# Fitting a nanobody to a DUF2249 domain

A glycine in the middle of a helix leaves a bare patch where a side chain would normally stand. One such glycine marks our site on a DUF2249 domain-containing protein from Actinomycetes. The binder is a 121-residue nanobody.

Target: MNLPLVDASKGPSIPTLNASEIPHAVRHGAIHGALGTLNVGESMILIAPHDPLPLLKEVDQREESFTREYLKKEPKEVHIKFTRTA

Starting nanobody: QVQLQESGGGLVQAGGSLRLSCAASGRTSGIIMMGWFRQAPGTEREFVAAIFWRGGDTYYADSVKGRFTISIDKAKNTVYLQMNSLKPEDTAVYYCAAFAFYPGSNSTTYWGQGTQVTVSS

Co-folded model of the target and the binder:
Amino acid sequence: MNLPLVDASKGPSIPTLNASEIPHAVRHGAIHGALGTLNVGESMILIAPHDPLPLLKEVDQREESFTREYLKKEPKEVHIKFTRTA
Amino acid sequence: QVQLQESGGGLVQAGGSLRLSCAASGRTSGIIMMGWFRQAPGTEREFVAAIFWRGGDTYYADSVKGRFTISIDKAKNTVYLQMNSLKPEDTAVYYCAAFAFYPGSNSTTYWGQGTQVTVSS
């Protein structure tokens, strides 16, 4: 059995992007940029101040495939985990 | 951590041009977007322009469209802002910003120290 893998970066912390820290004018572009860094099987968490329905529609139009899971869904704070599947 | 160093500011007459540069060093592999903001005394910091590192898409504030051009040199980890047709209302401290996304951490915006641009009439 070979144990060459270093998976410290794959521990319990999933990369998290807080949309409220991004200027509104570039917010969707930055989120799409972050999604584009994910390889198949990798995940990120988006924190948003509202359910980002327009963004979700854009994500569904990408060539890559993502699943998503609401980790928190409150009127003023939404956490969505995106996982690239293809 | 990312360190940003702006340069290219100065005094210029209205109608003139300046080119700002911002060199990034450190953990630059996580940068997904770089851009410029500006702040005049007594005002809030306002967005000027940004460029998406992968793909090169650009975004501009309405007040600078057609006059300013943002570009990158990936080999030098440097973003540029070409400012043409400058007006006195463009007078501000211009800040470079880098938006980065790393495994195992929250997204982070890094800021430079600022470079003064003064446009005289």

Numbering runs sequentially along each chain, with no antibody scheme. The glycine is the target's Gly29, in a helical stretch with Val26, Ala30 and Gly33. Nearby, a target loop from Ser13 to Pro15 leads into a strand, Thr16 to Asn18.

Every structure and binding outcome here is computed from a model, not measured. Each mutant is made from the best design so far, the template, and compared with it. The first template is the starting nanobody, which has no reliable placement on the target.

## Mutant 1

Alanine 50 goes to aspartate in CDR2, and phenylalanine 101 to tryptophan in CDR3. The substitutions reduce predicted affinity. One adds charge and the other bulk, but neither mutant nor template docks convincingly, so contacts cannot explain the difference. Both edits are dropped.

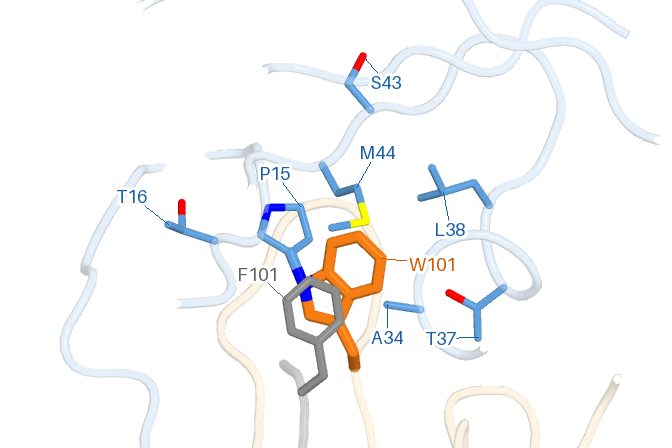
Phenylalanine 101 to tryptophan near target Pro15, Thr16, Ala34 and Met44, with the old side chain gray, the new one orange and target residues blue. Only one of the repeated predictions is pictured each time, with dashes for its possible hydrogen bonds; only those that persist from model to model count as bonds in the text.

## Mutant 2

Isoleucine 32 goes to proline in CDR1, with serine 105 to methionine and serine 107 to threonine in CDR3. Predicted binding under these edits is impaired. Again there is no dependable complex to interpret, and the starting sequence remains the template.

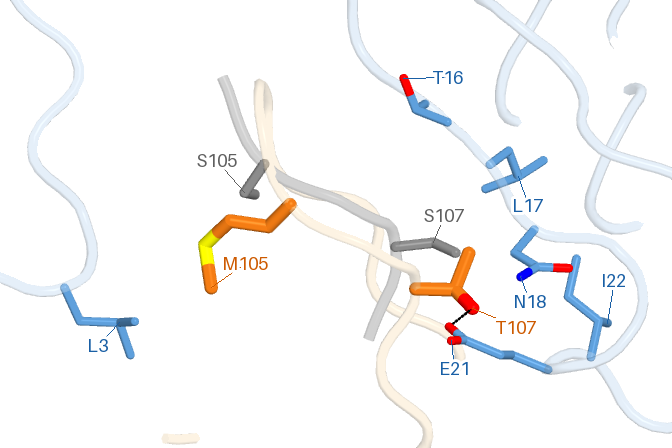
Serine 107 to threonine and serine 105 to methionine, with target Thr16, Leu17, Asn18 and Ile22.

## Mutant 3

Phenylalanine 52 to isoleucine, phenylalanine 99 to leucine and serine 105 to alanine together greatly strengthen modelled binding. A credible complex appears. Ile52 in CDR2 covers the target's Gly29, Leu99 in CDR3 meets its Ile22, and Ala105 makes a main-chain hydrogen bond with its Thr16. Smaller aliphatic side chains may let the nanobody sit closer than the rings did, though no single edit can take the credit. All three enter the template.

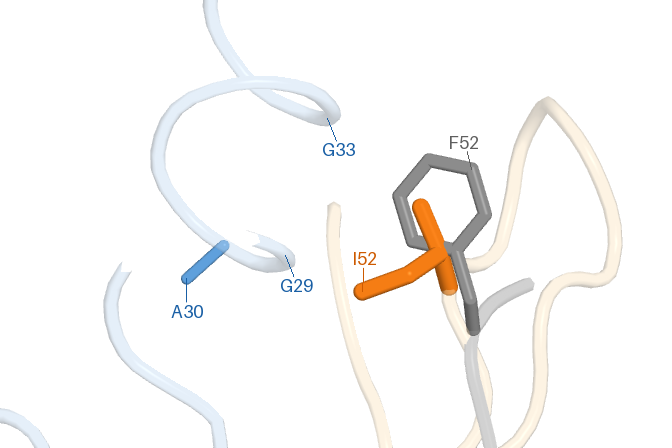
Phenylalanine 52 to isoleucine, with target Gly29, Ala30 and Gly33.

## Mutant 4

Arginine 54 goes to histidine in CDR2, and phenylalanine 101 to leucine. The substitutions enhance predicted affinity. Arg54 lay against the target's Gly36 and hydrogen-bonded to its backbone, whereas His54 only grazes its Thr37. Leu101 keeps the ring's contacts with target Pro15, Thr16, Leu17 and Ala34, but gives up Met44. Leucine may fit more easily between strand and helix, although the contacts alone do not explain the gain. Both edits are carried forward.

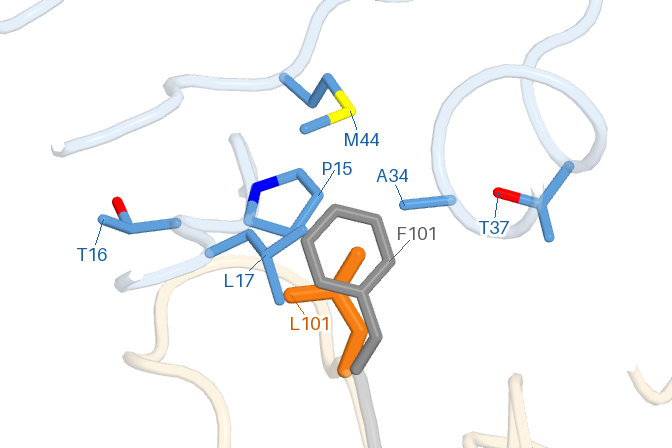
Phenylalanine 101 to leucine, with target Pro15, Thr16, Leu17, Ala34 and Met44.

## Mutant 5

Isoleucine 52 goes to tyrosine, tyrosine 59 to glutamine and leucine 101 to glutamine. Computed binding under this combination is severely impaired, and the docking becomes unreliable. Position 52 regains a ring where it faced the target's Gly29. Polar amides replace both Leu101 and the CDR2 tyrosine that covered target Val26 and Gly29. Any of these could spoil a nonpolar fit, and none is kept.

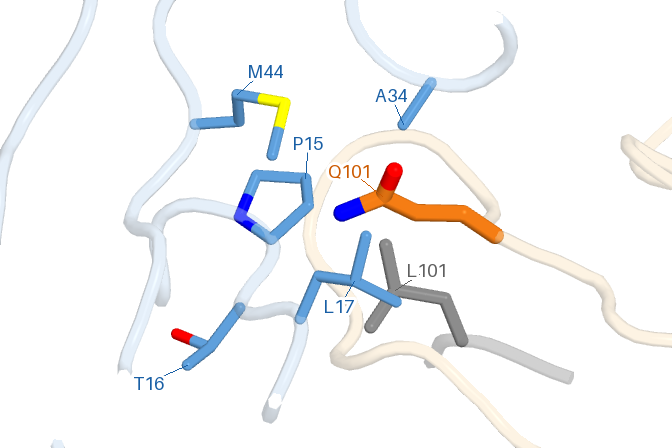
Leucine 101 to glutamine, with target Pro15, Thr16, Leu17 and Ala34.

## Mutant 6

Tyrosine 59 to arginine, leucine 101 to glycine and asparagine 106 to tyrosine greatly weaken predicted binding. The model no longer settles on a complex. Arginine brings charge to the position facing target Val26, and glycine removes the side chain that bridged strand and helix. Both are plausible causes, though the ring replacing Asn106, which only brushed target Thr16, may contribute. The template stands.

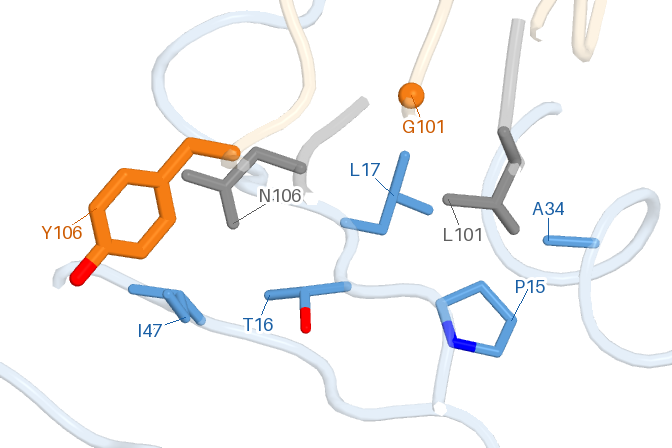
Leucine 101 to glycine and asparagine 106 to tyrosine, with target Pro15, Thr16, Leu17 and Ala34.

## Mutant 7

The tyrosine 102 to glycine substitution in CDR3 reduces predicted affinity. Either residue merely skims the target's Pro15, and the losses lie further along the nanobody loop. Pro103 leaves target Ser13, and Gly104 loses its main-chain hydrogen bond with target Ile14. Glycine probably loosens a loop that needs to hold its shape. Tyr102 stays.

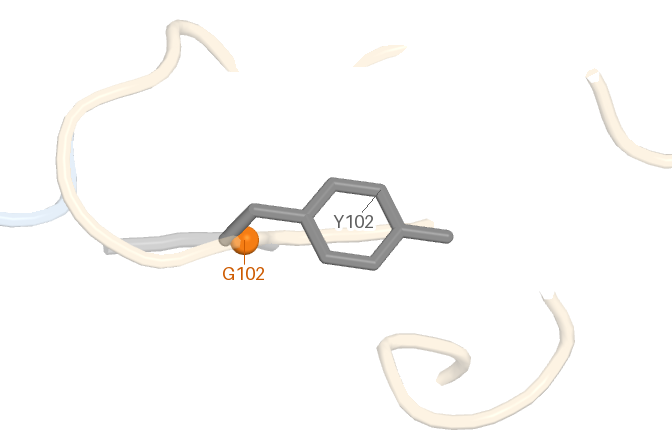
Tyrosine 102 to glycine, with no target residue near enough to draw.

## Mutant 8

Modelled binding under serine 107 to aspartate is severely impaired. Ser107 pairs backbone to backbone with the target's Thr16, rests against its Leu17 and hydrogen-bonds to the main chain of its Asn18. Asp107 holds none of these steadily. The nanobody also loses the Leu101 contact with Thr16, the Pro103 contact with Ser13 and the Gly104 bond to Ile14. A carboxylate is costly to bury and cannot donate a hydrogen bond, which may explain the spreading damage. Serine is retained.

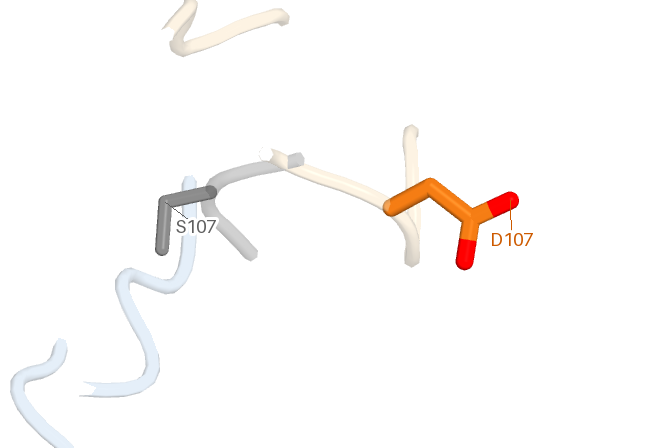
Serine 107 to aspartate, with the earlier binder laid onto the new pose and no target residue near enough to draw.

## Mutant 9

Tyrosine 102 to phenylalanine, alanine 105 to threonine and serine 107 to glutamine greatly weaken computed binding. Locally, little changes. Phe102 still skims target Pro15, Thr105 still bonds to target Thr16, and Gln107 keeps the serine's interactions while adding packing against target Asn18. However, Pro103 and Gly104 let go of the target's Ser13 and Ile14. The bulkier residues may displace that part of CDR3, but we cannot single one out. The template is unchanged.

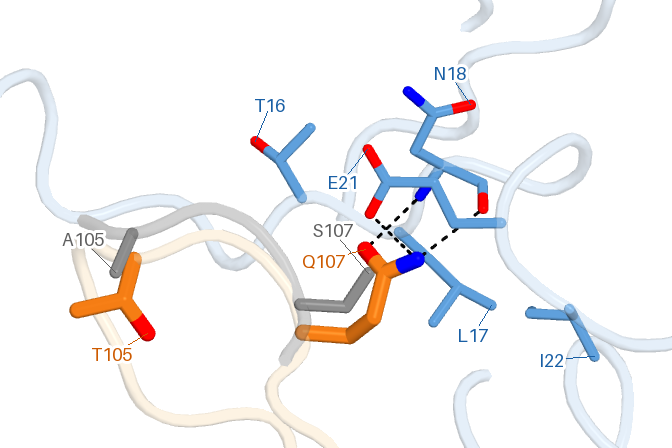
Serine 107 to glutamine and alanine 105 to threonine, with target Thr16, Leu17, Asn18 and Ile22.

## Mutant 10

Leucine 99 goes back to phenylalanine, and leucine 101 to proline. The substitutions sharply reduce predicted affinity, leaving no trustworthy complex. The ring may crowd the target's Ile22, while proline constrains the backbone and lacks leucine's reach toward target Leu17 and Ala34. Both leucines stay.

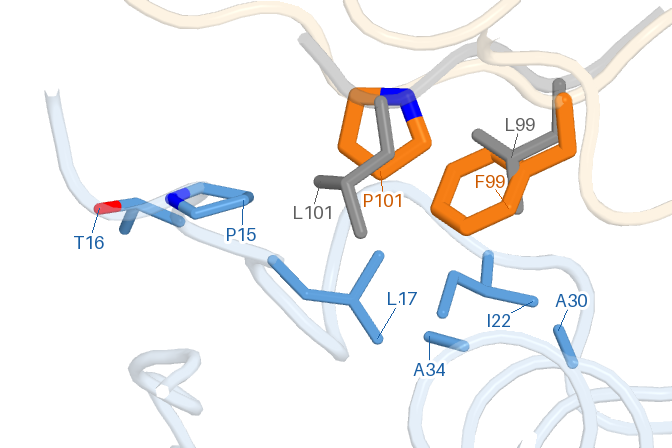
Leucine 101 to proline and leucine 99 to phenylalanine, with target Pro15, Leu17, Ile22 and Ala34.

## Mutant 11

Histidine 54 goes to glycine, tyrosine 102 to phenylalanine and asparagine 106 to proline. Predicted binding under these edits is badly impaired. Position 54 loses its light touch on target Thr37, while 102 and 106 still brush target Pro15 and Thr16. More tellingly, Gly104 and Ala105 lose their main-chain bonds to the target's Ile14 and Thr16. Proline may bend the adjoining backbone out of register. The edits are discarded.

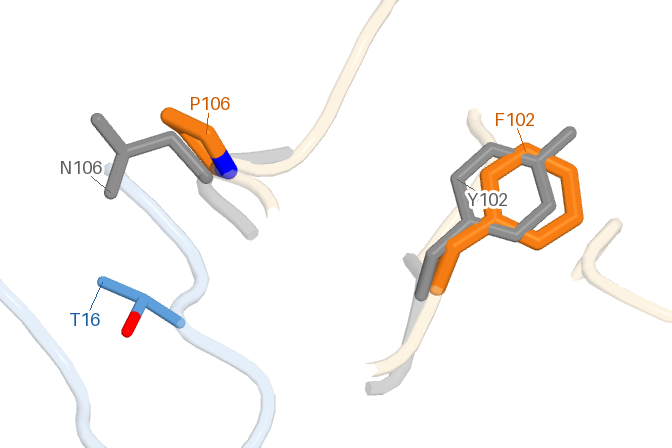
Tyrosine 102 to phenylalanine and asparagine 106 to proline, with target Thr16.

## Mutant 12

Proline 103 to valine weakens modelled binding. Valine meets the target's Ser13 just as proline does, but the neighbouring Gly104 loses its bond to target Ile14. The proline ring probably matters because it sets the backbone angle for that bond. Pro103 remains.

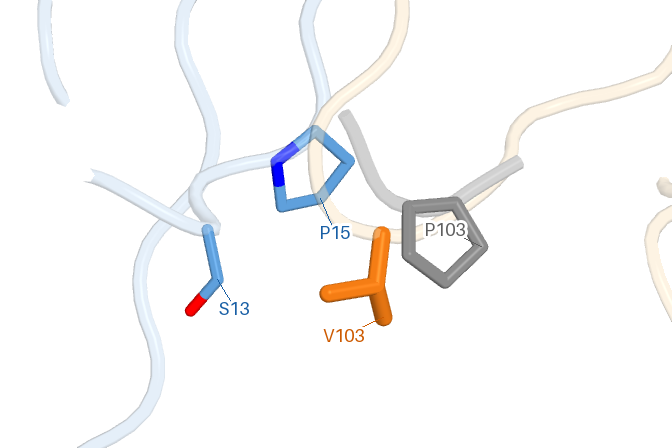
Proline 103 to valine, with target Ser13 and Pro15.

## Mutant 13

The leucine 99 to proline and asparagine 106 to proline substitutions sharply reduce computed affinity. Pro99 no longer holds the target's Ile22, and Pro106 only brushes its Thr16. Gly104 and Ala105 lose the same main-chain bonds as in mutant 11. That recurrence casts suspicion on the shared Pro106, although it is never tested alone. Neither edit is kept.

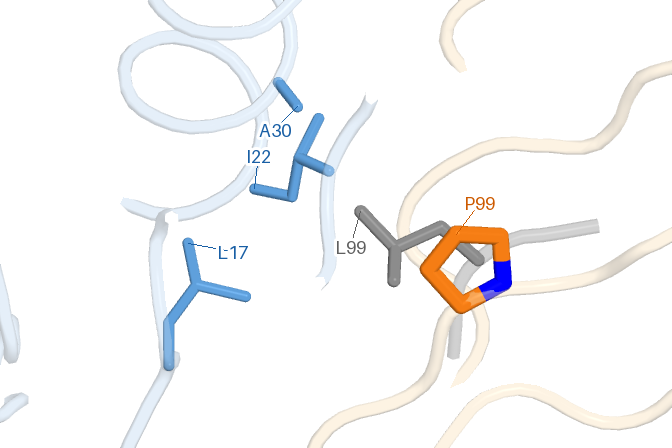
Leucine 99 to proline, with target Leu17, Ile22 and Ala30.

## Mutant 14

Predicted binding under tryptophan 53 to leucine, in CDR2, is improved. Neither side chain makes lasting contact with the target, so the effect appears indirect. Framework Phe47 now reaches target Pro23, Ala50 reaches target Val26, and Ile52 reaches target Ala30, while the nanobody's Ile32 leaves target Ala34. Removing the bulky indole may let CDR2 and the adjacent framework settle against the helix. This mutant becomes the template.

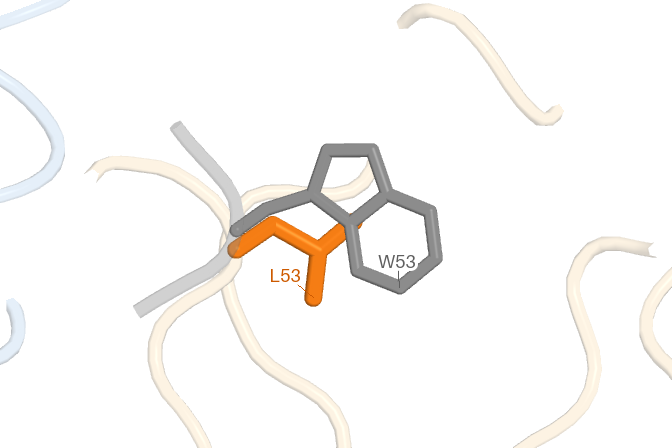
Tryptophan 53 to leucine, with no target residue near enough to draw.

## Mutant 15

Tyrosine 59 to valine and serine 107 to tryptophan greatly weaken predicted binding, and the placement becomes uncertain. Valine may be too short to cover the target's Val26 and Gly29, and tryptophan too large for the serine's place beside the target strand. We cannot separate the two effects, and both edits are dropped.

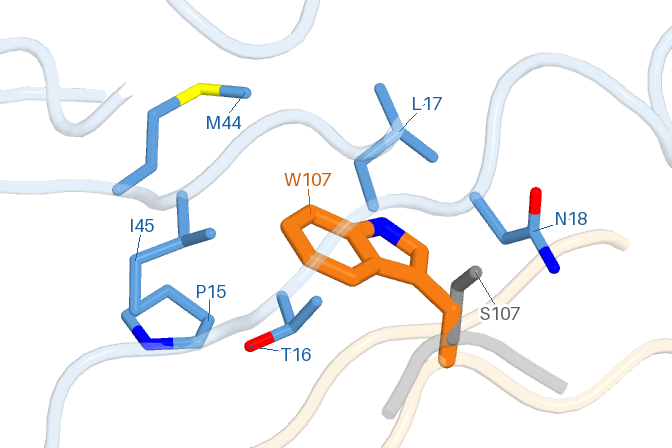
Serine 107 to tryptophan, laid onto the earlier design's pose, with target Thr16, Leu17, Asn18 and Met44.

## Mutant 16

The tyrosine 59 to tryptophan substitution sharply reduces modelled affinity. Trp59 still covers the target's Val26 and Gly29, but Phe47, Ala50 and Ile52 lose the contacts gained in mutant 14. Ile32 and Leu101 pick up target Ala34 instead. The larger ring seems to prop the nanobody at a different angle to the helix. Tyr59 stays.

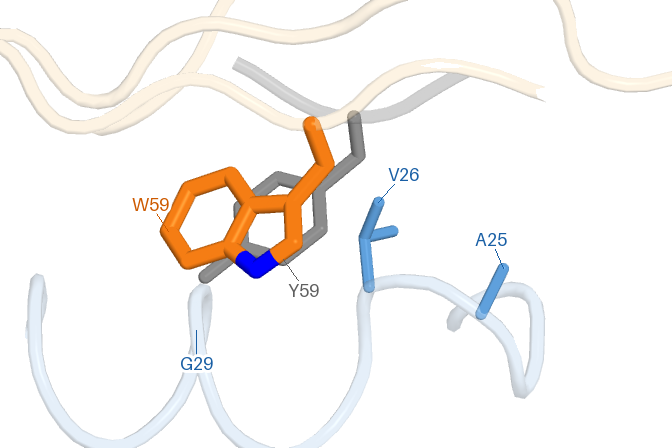
Tyrosine 59 to tryptophan, with target Ala25, Val26 and Gly29.

## Mutant 17

Proline 103 goes to asparagine, and asparagine 106 to glycine. Computed binding under this pair is severely impaired. Asn103 only grazes the target's Ser13, Ile14 and Pro15, and Gly106 still brushes its Thr16. The Gly104 bond to target Ile14 breaks, while Phe47 and Ala50 leave target Pro23 and Val26. Both edits add backbone freedom, and a slacker CDR3 may unsettle the whole interface. The template is retained.

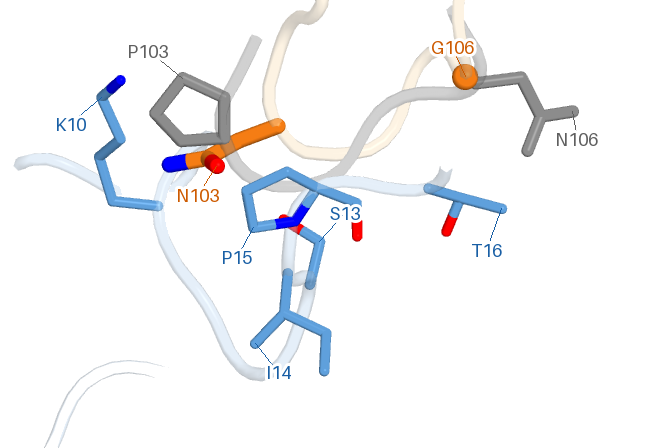
Proline 103 to asparagine and asparagine 106 to glycine, with target Ser13, Ile14, Pro15 and Thr16.

## The final design

The best design overall is mutant 14, which docks confidently and is predicted to bind far better than the start. It carries Ile52, Leu53, His54, Leu99, Leu101 and Ala105.

Final nanobody: QVQLQESGGGLVQAGGSLRLSCAASGRTSGIIMMGWFRQAPGTEREFVAAIILHGGDTYYADSVKGRFTISIDKAKNTVYLQMNSLKPEDTAVYYCAALALYPGANSTTYWGQGTQVTVSS

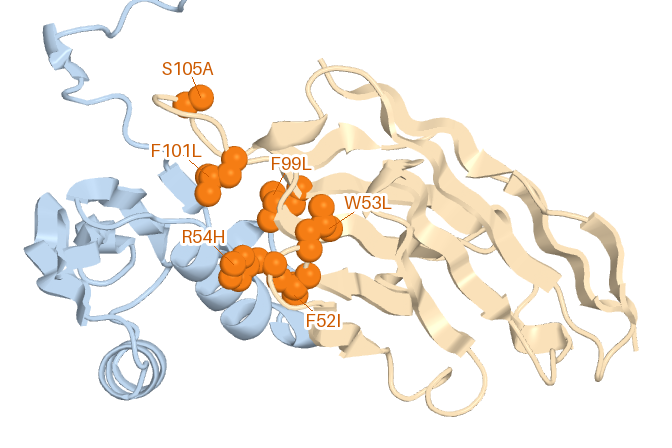
The final complex, with the target pale blue, the nanobody pale orange and side chains that differ from the start as orange spheres.

## What this target wants

Along the target helix, the predictions favor a close, mostly nonpolar fit. The nanobody's Met33, Phe37, Phe47, Ala50, Ile52 and Tyr59 together cover target Pro23, Ala25, Val26, Gly29 and Ala30. Tyrosine suits position 59 better than tryptophan, and leucine suits 53 better than tryptophan even without touching the target. In the final model, His54 lies against target Gly33, Gly36 and Thr37 and hydrogen-bonds to the Gly36 backbone.

In CDR3, the favored designs have leucine at 99, facing target Ile22, and at 101, facing target Pro15, Thr16 and Leu17, though neither leucine is tested alone. The rest depends largely on backbone pairing, with Gly104 bonding to target Ser13 and Ile14, and Ala105 and Ser107 to target Thr16. The models favor Tyr102 and Pro103, probably to hold that shape, and a small, neutral hydrogen-bonding residue at 107.

The predictions argue against aspartate at 107, glycine at 102 and replacing Pro103, and less directly against proline at 106. Above all, they disfavor edits that preserve their own contacts while breaking those of their neighbours.